Biochemist: A phenylalanine on a loop, between an aspartate and a glycine, stands out at this site on the Clu domain of human clustered mitochondria protein homolog.

The target sequence is: RAEDAYTSRLGYEEHIPGQTRDWNEELQTTRELPRKNLPERLLRERAIFKVHSDFTAAATRGAMAVIDGNVMAINPSEETKMQMFIWNNIFFSLGFDVRDHYKDFGGDVAAYVAPTNDLNGVRTYNAVDVEGLYTLGTVVVDYRGYRVTAQSIIPGILERDQEQSVIYGSIDFGKTVVSHPRYLELLERTSRPLKILRHQVLNDRDEEVELCSSVECKGIIGNDGRHYILDLLRTFPPDLNFL

The starting 75-residue minibinder is: RRFFFGRGSGGFFPFSFTFAFYLYVIMLRRFENDPDLDPEEIRKFFRMFRALFRGDEEELEKFSSDDYRRAFVAR

How do they meet?

Structural biologist: The binder's helix 1 lies against target strands and loops, with other helices and the tail alongside. Every structure and outcome here comes from computer prediction, with no binding measured. Each mutant is built on the best design so far, the template, and compared with it.

Biochemist: Take L28->Y in helix 1, where leucine touches target Y6 and L10. What happens?

Structural biologist: The mutant ranks lower. Tyrosine reaches target T7 and S8 and hydrogen bonds to the backbone of Y6 and S8, but the binder shifts and helix 1 loses contacts elsewhere. Accommodating the ring may cost more than those bonds return.

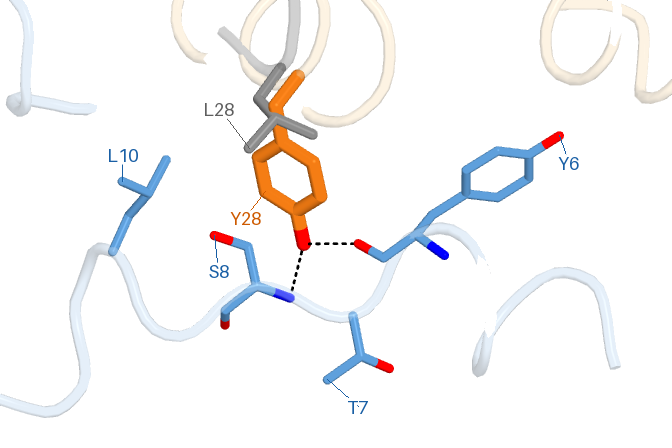
L28->Y beside target Y6, T7, S8 and L10, with the old side chain gray, the new one orange and target residues blue. In every panel, a dashed line is a polar contact in that particular model; a bond that most other predictions lack is treated as absent in the text.

Biochemist: What about S9->P with F17->P? Binder S9 has no steady partner, while F17 rests on target S93 and G95.

Structural biologist: The pair is predicted to be tolerated, without a gain. In a shifted pose, P9 meets target H101 and Y102, and P17 keeps target S93. Proline probably fits because position 17 begins the helix.

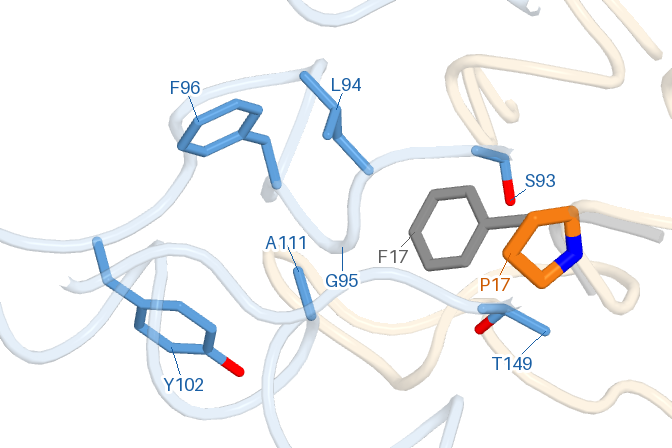
F17->P near target S93, L94, G95 and F96.

Biochemist: And P14->W with R54->Y? The loop proline touches target Y102, and the helix 2 arginine forms a salt bridge with target E79.

Structural biologist: The ranking hardly moves. W14 lies against target F173, E216 and R234, while Y54 hydrogen bonds to target E79 and touches K81 and M82. The binder repositions, so gains and losses may cancel.

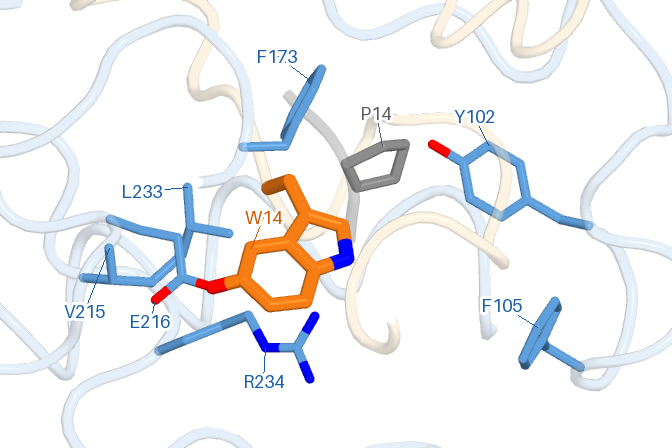
P14->W with target Y102, F173, E216 and R234.

Biochemist: In helix 1, I26 sits against target Q164 and S165. How does I26->Y fare?

Structural biologist: It is predicted to be severely damaging. No reliable placement emerges for the binder, so there are no new contacts to read. Possibly the ring is too large for that space.

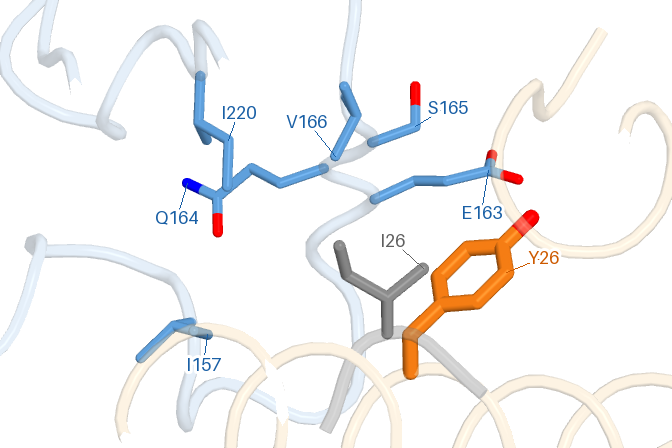
I26->Y among target I157, Q164, S165 and I220.

Biochemist: Binder G11, in the first loop, only grazes target R234. What does G11->S do?

Structural biologist: Predicted binding is essentially unchanged. The pose moves and serine merely brushes target F173, suggesting that this position contributes little.

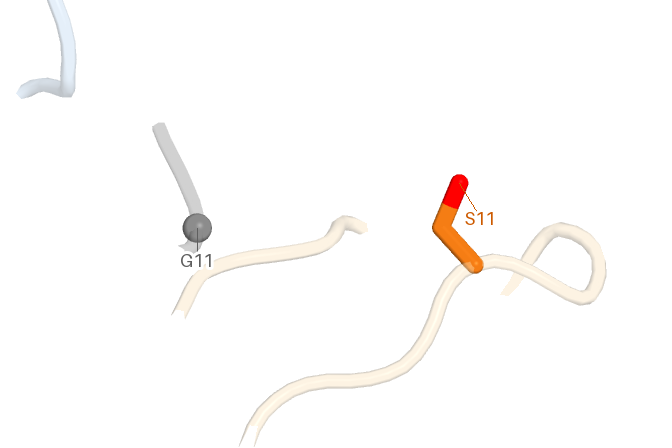
G11->S, with the old binder laid onto the new pose and no target residue close enough to draw.

Biochemist: In the tail, V73 contacts target I171 and V178. What comes of V73->W?

Structural biologist: It ranks level with the template. Tryptophan adds target V166 and S170 and a hydrogen bond to T176, but contacts disappear elsewhere, including that of binder Y22 with target L230. Those losses may offset the broader coverage.

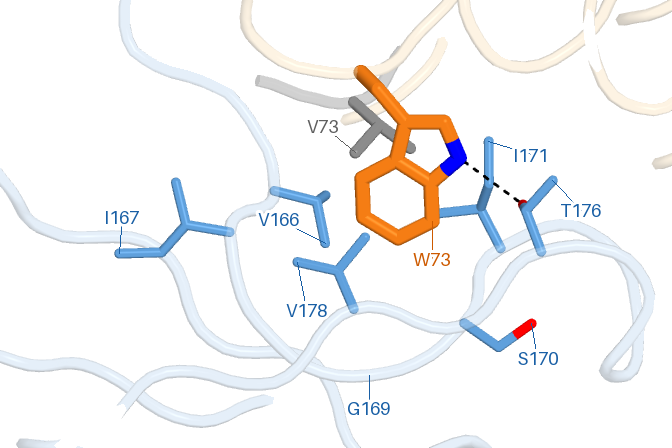
V73->W beside target V166, S170, I171, T176 and V178.

Biochemist: F19 in helix 1 lies against target I171, K218 and D231. What about F19->N?

Structural biologist: That mutation is predicted to impair binding. Asparagine stays beside target K218 and D231, with a backbone hydrogen bond to D231, but loses I171 as the pose shifts. It seems to give up the ring's packing without adequate polar compensation.

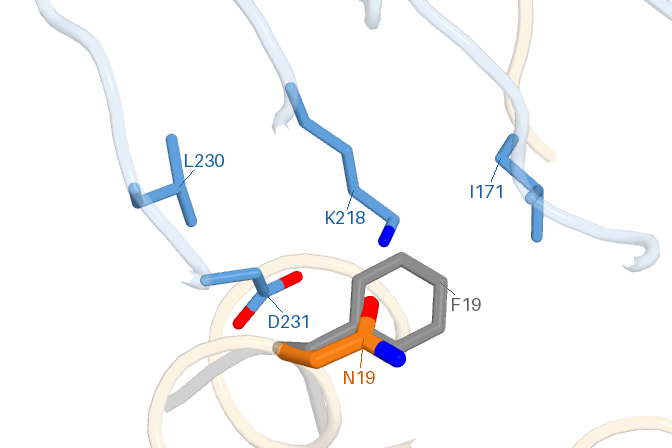
F19->N with target I171, K218, L230 and D231.

Biochemist: And F19->S, replacing the same ring?

Structural biologist: Predicted binding is stronger, and this becomes the template. Serine hydrogen bonds to both target K218 and D231. A hydroxyl plausibly suits those charged groups better than a phenyl ring does. Since asparagine is polar too, size and geometry probably decide the matter.

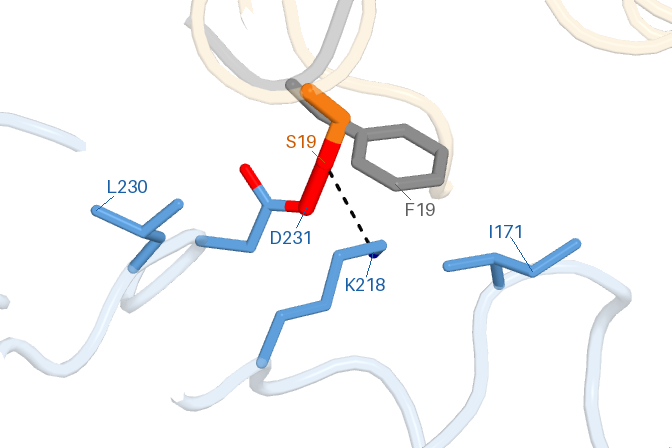
F19->S with target I171, K218, L230 and D231.

Biochemist: With S19 in place, loop residue F13 touches target F173, and F53 in helix 2 touches target M82. What of F13->E with F53->R?

Structural biologist: The mutant ranks about the same, so neither is kept. E13 moves to target F96, while R53 retains target M82 and hydrogen bonds to the L94 backbone. Binder S19 loses target K218 in the shifted pose, perhaps cancelling any benefit.

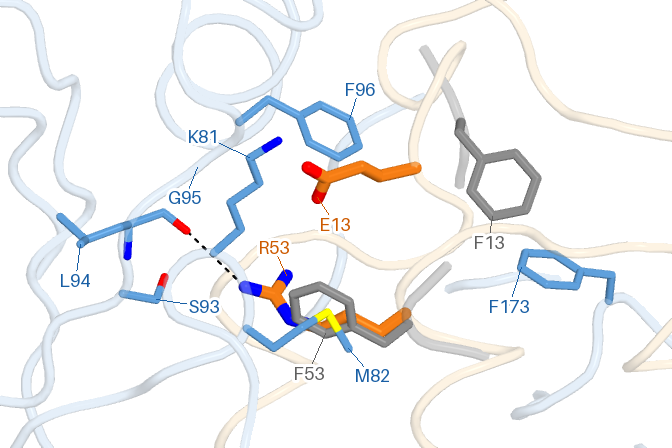
F53->R and F13->E with target M82, L94, F96 and F173.

Biochemist: R29 in helix 1 hydrogen bonds to the backbone of target L158 and E159 and lies against R160. How does R29->N do?

Structural biologist: It is predicted to be tolerated, and the template stays. Asparagine bonds instead to target Y6 and the I157 backbone, apparently an even exchange of polar contacts.

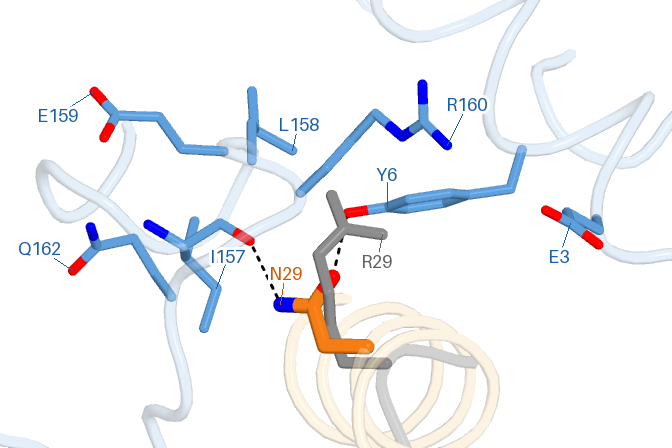
R29->N near target Y6, I157, L158, E159 and R160.

Biochemist: In helix 3, L60 leans on target F173. What follows from L60->W?

Structural biologist: This mutant ranks slightly higher and becomes the template. Tryptophan spreads across target D172, F173 and K175 and hydrogen bonds to the D172 backbone, while its own backbone bonds to K175. The indole likely suits this loop by offering both a broad surface and a hydrogen bond donor.

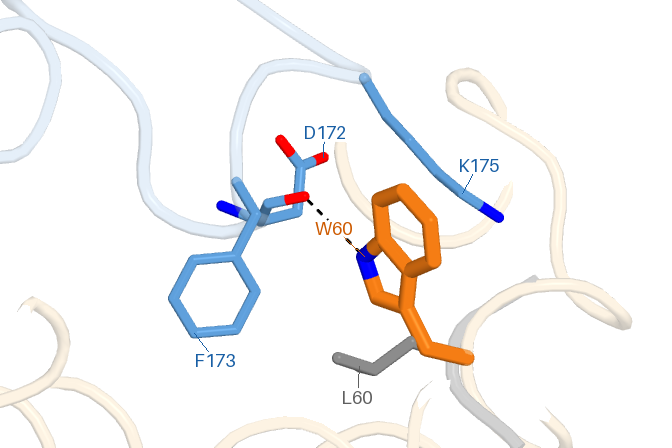
L60->W beside target D172, F173 and K175.

Biochemist: Binder F53 now touches target M82 and V98. What does F53->E change?

Structural biologist: Predicted binding stays much the same, and the mutation is not carried forward. Glutamate keeps target M82, loses V98 and makes a backbone hydrogen bond to target H101. An aromatic ring seems dispensable here.

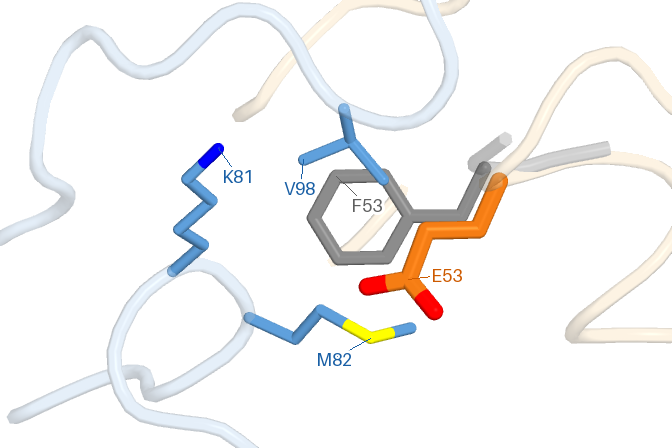
F53->E with target K81, M82 and V98.

Biochemist: Suppose R29->N comes with V73->L. The arginine contacts target L158 through R160, and the valine target I171 and V178.

Structural biologist: Together they are predicted to improve binding, and both join S19 and W60 in the template. N29 hydrogen bonds to target R9 and the I157 backbone, and L73 rests against target I171 and T176. Removing a positive charge near target R160 could help, as could leucine's reach, but this mutant cannot separate them.

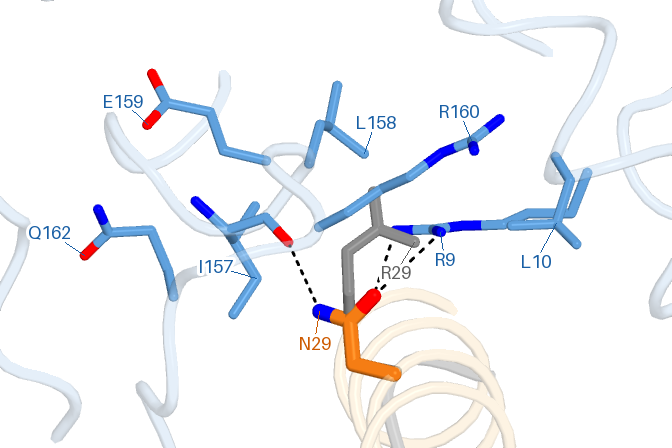
R29->N near target R9, I157, L158 and R160.

Biochemist: What does L73->V do, taking that leucine off target I171 and T176 while keeping binder N29?

Structural biologist: Predicted binding is weaker, so leucine stays. Valine makes only a backbone hydrogen bond to target S165, and binder N29 loses target R9. Leucine therefore appears to matter in this background, perhaps reaching farther than valine without tryptophan's bulk. Whether it helps without N29 is untested.

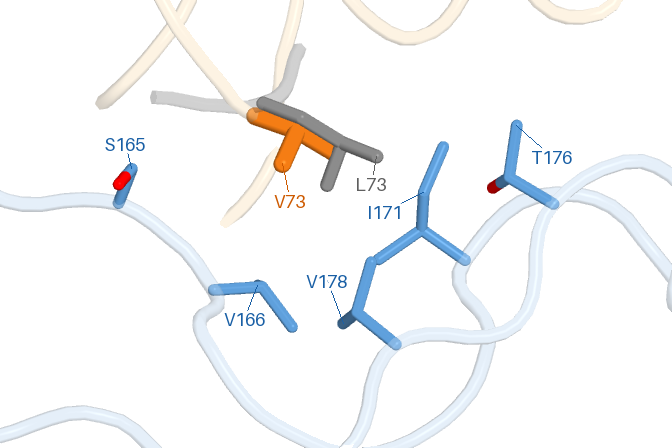
L73->V among target S165, I171, T176 and V178.

Biochemist: And F53->V, where the ring now touches just target M82?

Structural biologist: It ranks lower. Valine still touches M82, so the local contacts don't explain the drop, although the pose shifts and binder S16 loses its bond to target D231. A short, beta-branched residue may suit this helix less well than phenylalanine, glutamate or arginine.

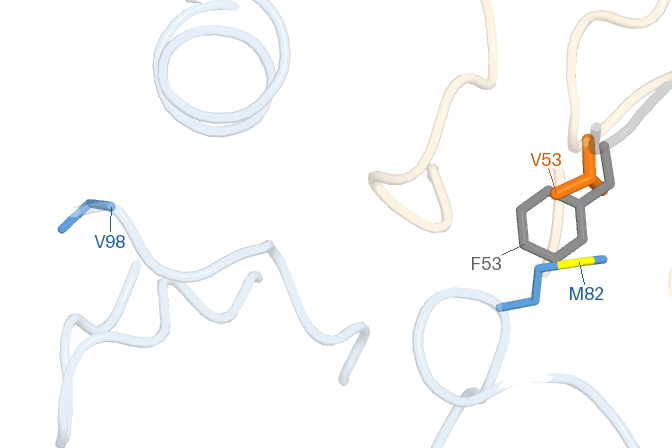
F53->V beside target M82 and V98.

Biochemist: T18 in helix 1 hydrogen bonds to target Q151 and sits against L230. What happens with T18->R?

Structural biologist: Predicted binding is far weaker, and the binder has no dependable pose. A long, charged side chain probably cannot fit where threonine meets those strands.

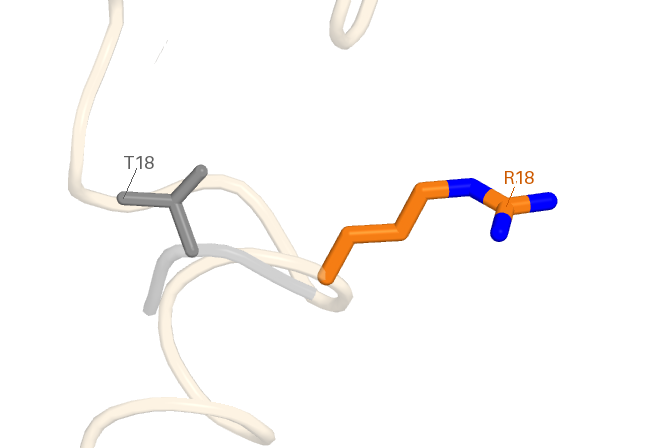
T18->R, with the old binder laid onto the new pose and no target residue close enough to draw.

Biochemist: Which design comes out best overall?

Structural biologist: The one carrying F19->S, R29->N, L60->W and V73->L. It ranks far higher than the start, and its interface is predicted with confidence.

Its sequence is: RRFFFGRGSGGFFPFSFTSAFYLYVIMLNRFENDPDLDPEEIRKFFRMFRALFRGDEEEWEKFSSDDYRRAFLAR

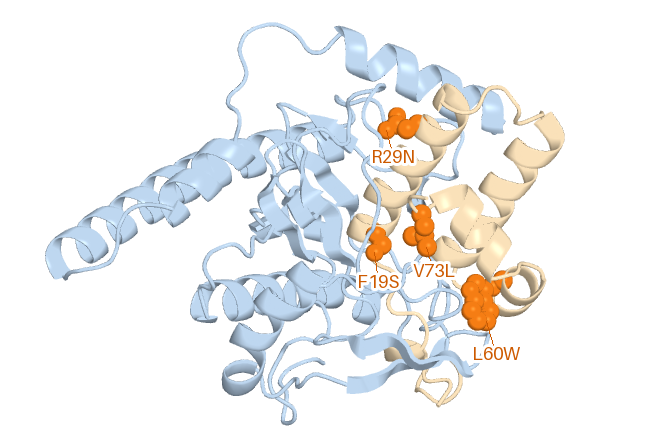
The whole final complex, with the target pale blue, the binder pale orange and side chains that differ from the start as orange spheres.

Biochemist: So what does this target want from a binder?

Structural biologist: The predictions favor a largely hydrophobic face on helix 1. Binder F21 meets target I74, I86 and F91, and binder Y22 meets target L136, I154, I157 and I220, though no mutant tests either. Beside them, small hydroxyl side chains are preferred: T18 for target Q151, and S19 for target K218 and D231.

Along the target loop from I171 to T176, the predictions slightly favor tryptophan at binder position 60, and favor leucine at 73 when asparagine occupies 29. Position 53 accepts phenylalanine or a longer charged residue against target M82, while the mutants involving the first loop bring no gain.

They argue most strongly against arginine at binder position 18 and tyrosine at 26, and also against tyrosine at 28, asparagine at 19 and valine at 53. Extra local contacts seem to pay only when the rest of the binder stays seated.